Client: The target is a DNA ligase D 3'-phosphoesterase domain-containing protein.

Target sequence: MGKTKNTSDDAPARATSKRNSSRFLVQEHHARRLHWDFRLELDGVLKSWAVPKGPPIEPGVKRLAVQVEDHPLSYFGFEGTIPEGGYGAGTVTVWDMGTFVLEVREARKFHLILRGKKLKGDYRLVNFKDRNWLIYKVG

Starting minibinder: MSFHSDFTRQERIEILQALLDIAKEDGIDEKFEKELKALLEYHENSDDDEAYDKVANQIIDIFIKFQAAQQ

Predicted starting complex, target first:
Amino acid sequence: MGKTKNTSDDAPARATSKRNSSRFLVQEHHARRLHWDFRLELDGVLKSWAVPKGPPIEPGVKRLAVQVEDHPLSYFGFEGTIPEGGYGAGTVTVWDMGTFVLEVREARKFHLILRGKKLKGDYRLVNFKDRNWLIYKVG
Amino acid sequence: MSFHSDFTRQERIEILQALLDIAKEDGIDEKFEKELKALLEYHENSDDDEAYDKVANQIIDIFIKFQAAQQ
């Protein structure tokens, strides 16, 4: 009985299995109304919320986040000016980016650990009605 | 699907308080602010689940209507 340790590679799976630590993005969008777009890499897309006052950096403040259409993953990190007349017209800059760990995912609740330059730590994203969510840091 | 069934009592209180705080920061008319505060106080002191859901929905509806008027 010569059972050797199975070192069958997980290299391809390891390269594709880094999804337990996925990326997040926040863009500052200078449109007719200044807002921030908060995006999570989930389900092969950028799940997206428009946050009129931006995600809070500090605990104690809960902010409205209005869910908007998913964006393709290739949009990650986009900066530029979108011409008037097009959807999302205005100037877009990256305000924060990093990785996140999804600790809890339920239909109306996400518990996130954010690892960005501005947004760091324990965050909640909760849906209270239709496309209306709250985003906040847990203290 | 119900706000009541999807969140604990403490979570519901915190969410509804946040809606009031956001509305105040965004300049909701004092009359509606007083209405929101009264509904939230009733909600926090109620043990009747049916009344609880109705009041929570009223608070949310006032907030959503206020947000739509900001457009």

Consultant: All structures and effects discussed here are model predictions, with no experimental test behind them.

Client: What does E11F, in the binder's first helix, do in the opening round?

Consultant: It is predicted to weaken binding greatly. E11 forms a salt bridge with target K109, which phenylalanine cannot do. The variant has no reliable pose, so blaming the lost charge pair is an inference. The starting design remains the parent, the one we build on.

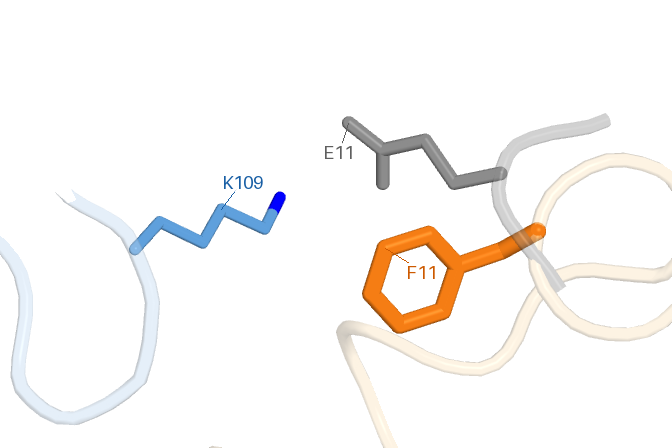
E11F near target K109, overlaid on the parent's pose, with the old side chain gray, the new one orange and target residues blue. Each close-up shows one of several predicted models, with close polar atoms joined by dashes; the description keeps to bonds found in a majority of the models.

Client: And L19S, in the same helix?

Consultant: This variant is predicted to bind far more weakly, and we drop it. L19 rests against target F128, while the serine version cannot be placed with confidence. A small polar group probably leaves that aromatic ring poorly covered.

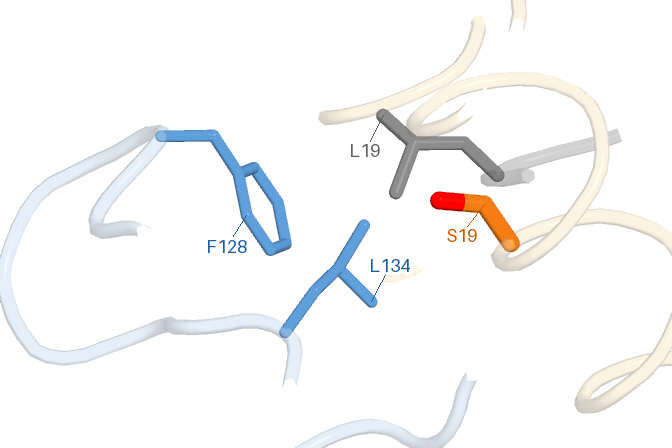
L19S beside target F128 and L134.

Client: What about L19M?

Consultant: It is predicted to weaken binding sharply, so leucine stays. Methionine holds no lasting target contact, although binder D61 gains a salt bridge with target K129 and binder I64 reaches target F128. Hydrophobicity alone seems insufficient here: leucine's branched shape may fit where a flexible, unbranched chain does not.

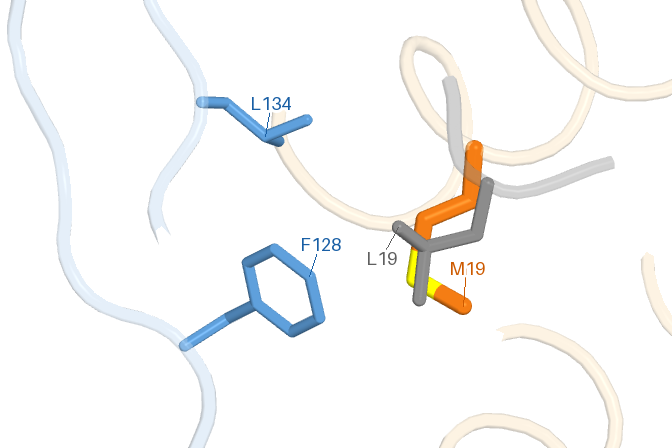
L19M beside target F128 and L134.

Client: How does H43F fare, in the second helix?

Consultant: It is predicted to strengthen binding and joins the parent. Neither residue makes a stable contact with the target, so the interface offers no explanation. Phenylalanine might improve the binder's own packing.

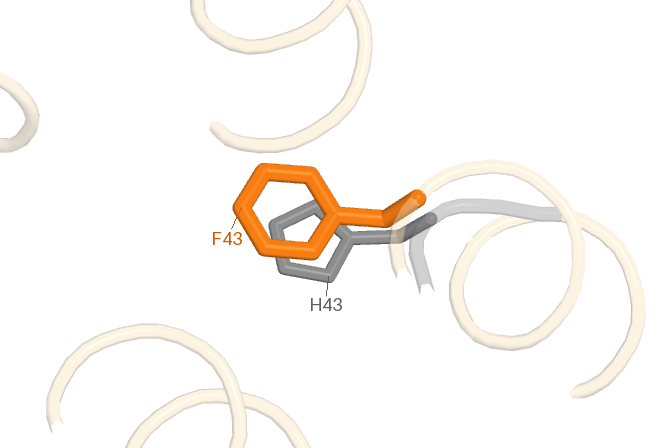
H43F, with no target residue close enough to draw.

Client: What comes of S2T, in the N-terminal loop?

Consultant: Predicted binding is about the same, and the parent stands. Neither side chain engages the target consistently. Next door, binder M1 trades its backbone hydrogen bond to target R108 for packing against that residue.

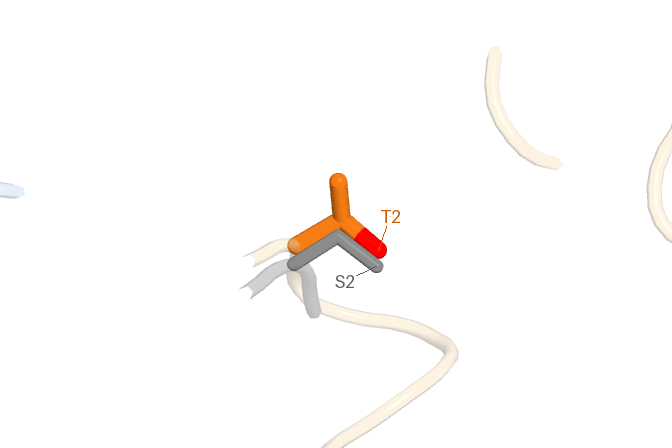
S2T, with no target residue in drawing range.

Client: And D49S, in the third helix?

Consultant: It is predicted to leave binding essentially unchanged, so it is not adopted. With no persistent target contact before or after, this negative charge appears dispensable.

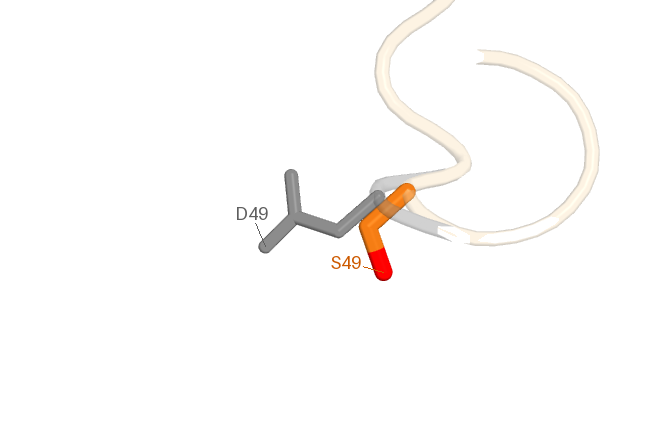
D49S, with no target residue near enough to show.

Client: Back in the loop, what does D6A do?

Consultant: The variant is predicted to bind more tightly and becomes the parent. D6 both packs against target R108 and forms a salt bridge with it; alanine keeps only the packing. Binder I64 also loses contact with target K129. These losses do not explain the gain, though an exposed salt bridge may barely repay the cost of displacing water.

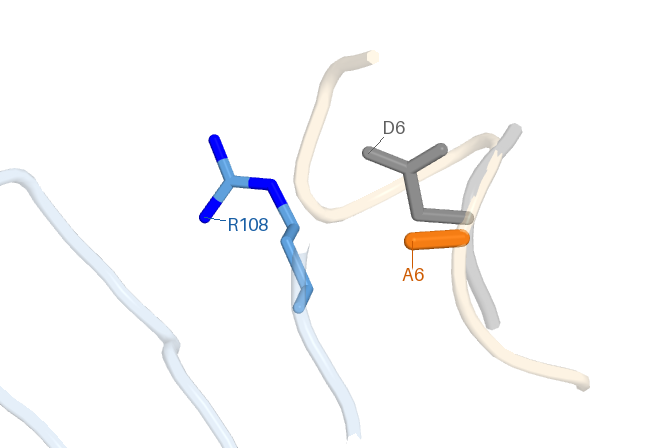
D6A next to target R108.

Client: What happens with Y52K, in the third helix?

Consultant: It is predicted to strengthen binding, and we carry it forward. Neither residue has a sustained target contact, but binder I64 shifts from target N132 back to target K129. The benefit is presumably indirect, and that shift need not be its cause.

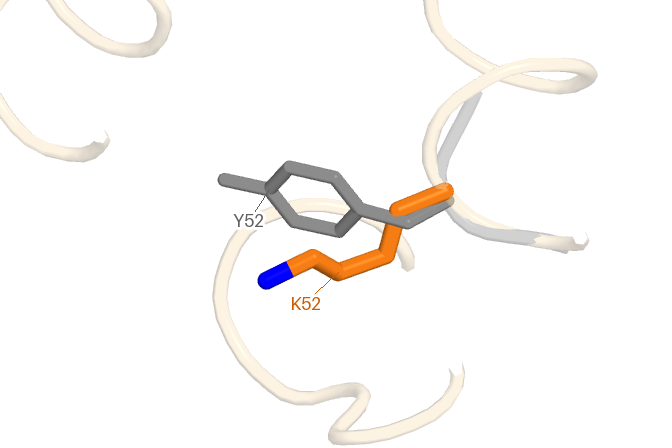
Y52K, with no target residue close enough to draw.

Client: How about S2E?

Consultant: Binding is predicted to stay much as it is, so serine remains. Both residues only graze target R108. Placing an acid near an arginine does not guarantee a salt bridge.

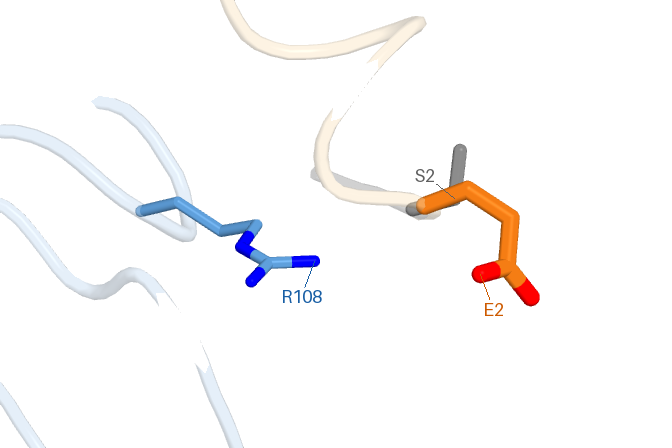
S2E near target R108.

Client: And E25D, in the first helix?

Consultant: Predicted binding hardly changes, and we keep glutamate. E25 forms a salt bridge with target K53, which the shorter aspartate only brushes. Binder D26 also pairs with that lysine, perhaps making the loss affordable.

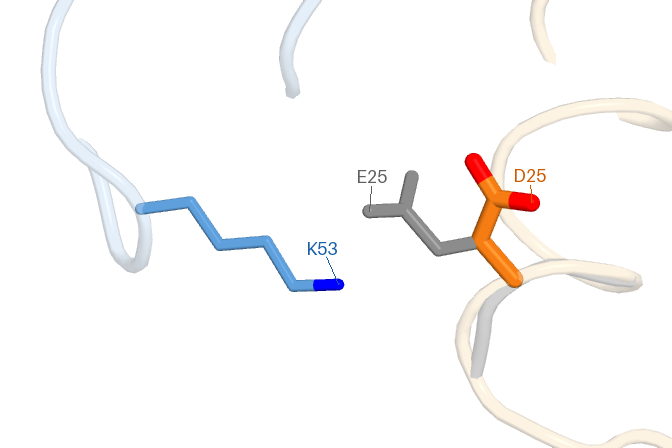
E25D near target K53.

Client: What does A6R bring?

Consultant: It is predicted to weaken binding, so alanine stays. Arginine still packs on target R108 and adds a backbone hydrogen bond to target K109, while binder F63 gains contact with target L64. Positive charge beside two basic residues may outweigh those additions. Of the three residues tried here, the small, neutral one does best.

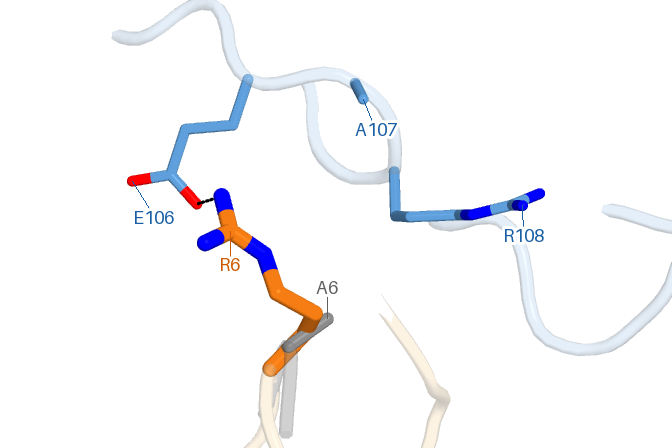
A6R beside target E106, A107 and R108.

Client: What about A18L, in the first helix?

Consultant: This one is predicted to bind more weakly and is set aside. Alanine touches target K62; leucine also reaches target L134 and Y136. Binder D21 and I22 gain contacts with K62, including a salt bridge from D21. However, binder I15 loses target L134, binder E25 loses its bridge to target K53, and binder Q70 loses its backbone hydrogen bond to target R33. The extra bulk seems to nudge the binder out of its better seating.

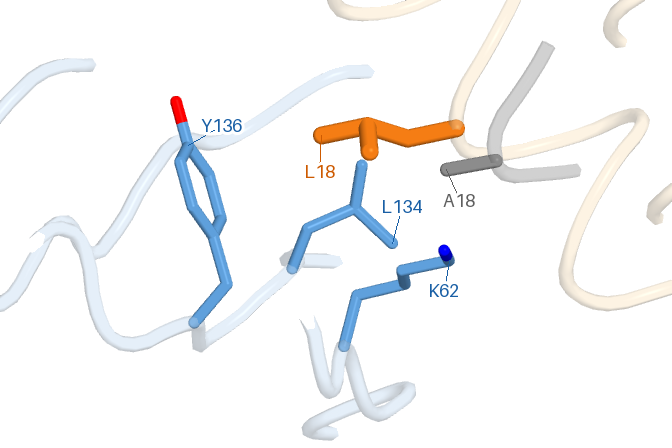
A18L with target K62, L134 and Y136.

Client: How does the round with E11W go?

Consultant: It is predicted to weaken binding severely, leaving the parent as it is. Tryptophan packs on target V126 but gives up the salt bridge to target K109. Both aromatic replacements remove the charge and add bulk, and either effect could be responsible.

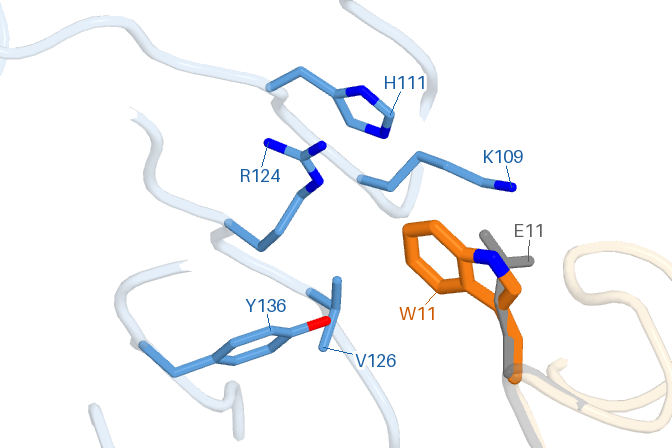
E11W among target K109, H111, R124, V126 and Y136.

Client: And F7H, in the N-terminal loop?

Consultant: It is predicted to bind about as tightly as the parent, which keeps F7. Both rings lie against target R108, K109 and V126. Histidine adds a hydrogen bond to the backbone of target N127, possibly offsetting its less hydrophobic surface.

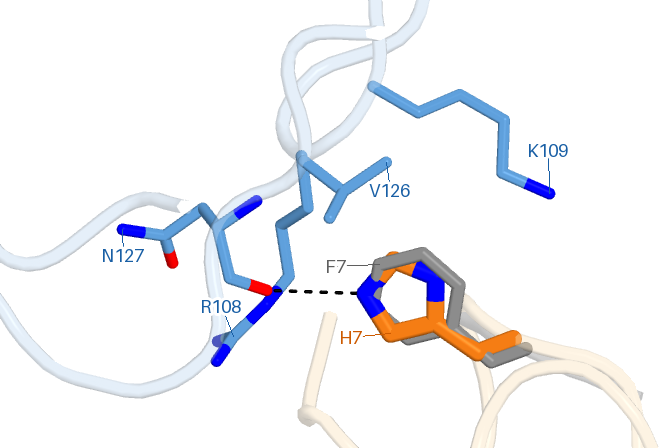
F7H with target R108, K109, V126 and N127.

Client: What about F7W?

Consultant: That variant is predicted to bind much more weakly and is discarded. Tryptophan touches the same three target residues as phenylalanine, so the contacts do not account for it. Since histidine is tolerated, the site may accommodate one ring but not two fused rings.

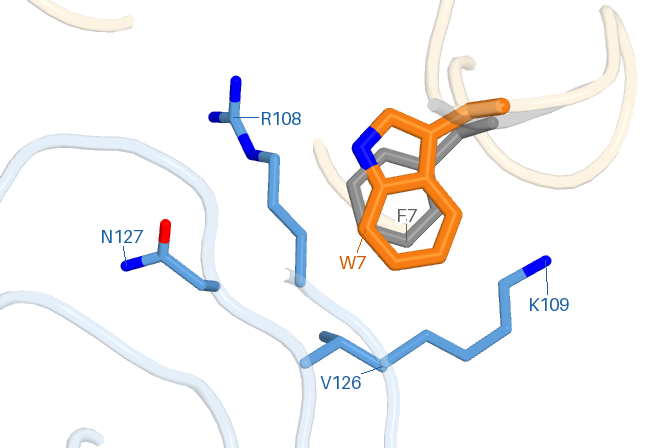
F7W with target R108, K109, V126 and N127.

Client: What does M1Q do at the start of the chain?

Consultant: Predicted binding holds roughly level, so methionine remains. Both residues make a backbone hydrogen bond to target R108, which suggests the side chain matters little. Binder F63 picks up target L64 without evident benefit.

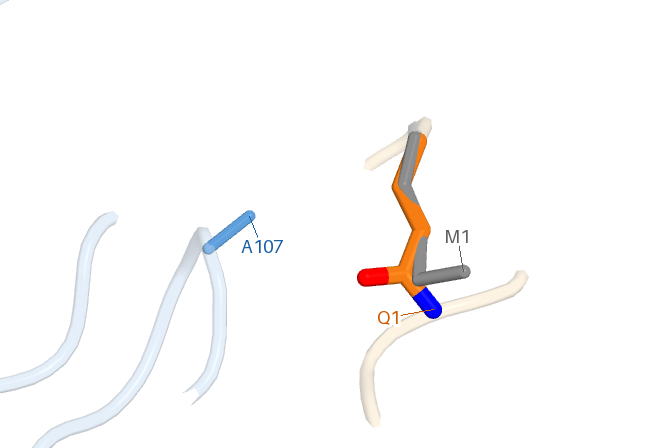
M1Q near target A107.

Client: And S2A?

Consultant: It is predicted to make no real difference to binding, and is not kept. Alanine, like serine, just skims target R108. With threonine and glutamate also neutral, this position looks permissive.

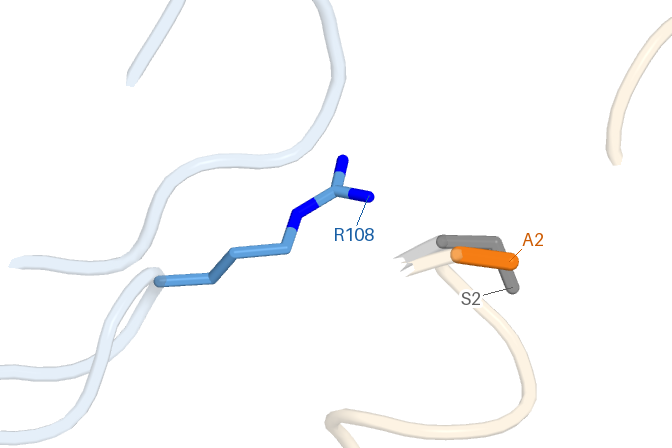
S2A near target R108.

Client: How does I22V turn out, in the first helix?

Consultant: It is predicted to weaken binding, so isoleucine stays. I22 packs against target R63, whereas valine, one carbon smaller, makes only glancing contact with target K62, R63, L64 and L134. Binder F63 gains target L64, but that apparently cannot make up for the lost reach.

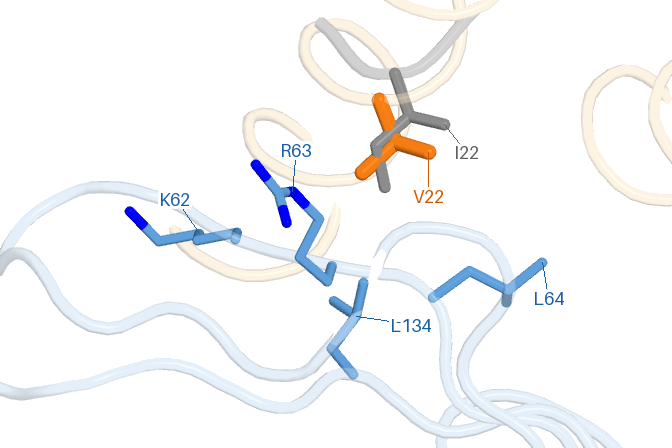
I22V among target K62, R63, L64 and L134.

Client: And F32Q, in the second helix?

Consultant: Binding is predicted to be about the same, and the parent is retained. Neither residue stays in touch with the target, which fits the lack of effect.

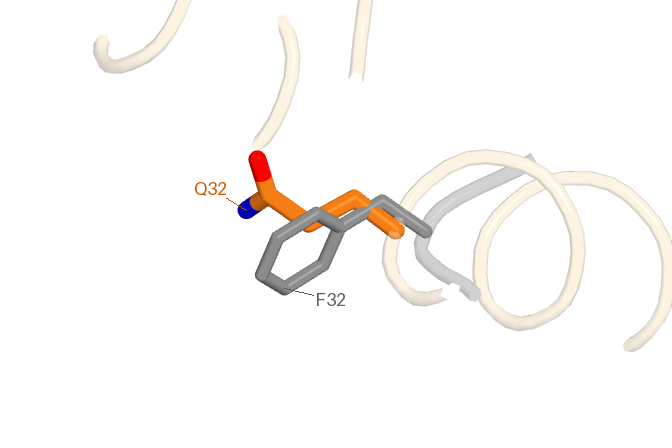
F32Q, with no target residue in drawing range.

Client: Which design comes out best overall?

Consultant: The one carrying H43F, D6A and Y52K. It is predicted to bind far more tightly than the start, with a confidently modelled interface.

Final sequence: MSFHSAFTRQERIEILQALLDIAKEDGIDEKFEKELKALLEYFENSDDDEAKDKVANQIIDIFIKFQAAQQ

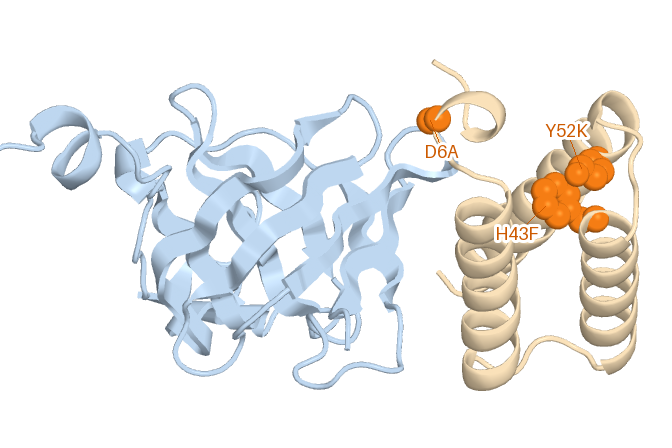
The final complex, with the target pale blue, the binder pale orange and side chains that differ from the start as orange spheres.

Client: So what does this target want from a binder?

Consultant: The predictions favor closely fitted hydrophobic side chains on its strands. Binder F3, I15, L19, I60 and F63 gather around target F128, with I15 also covering target V126 and L134; of these, only L19 is probed by edits. They favor leucine at binder position 19, isoleucine at 22 against target R63, and a single ring, phenylalanine or histidine, at 7.

Around that patch, the predictions favor glutamate at binder position 11 for target K109. Binder E25 and D26 pair with target K53, though the bridge from E25 seems expendable. Alanine suits binder positions 6 and 18, while phenylalanine at 43 and lysine at 52 appear to help indirectly.

They disfavor aromatics at binder position 11, tryptophan at 7, arginine at 6, leucine at 18, valine at 22, and serine or methionine at 19. Extra contacts alone are a poor guide to predicted binding here, where shape and charge seem to count for more.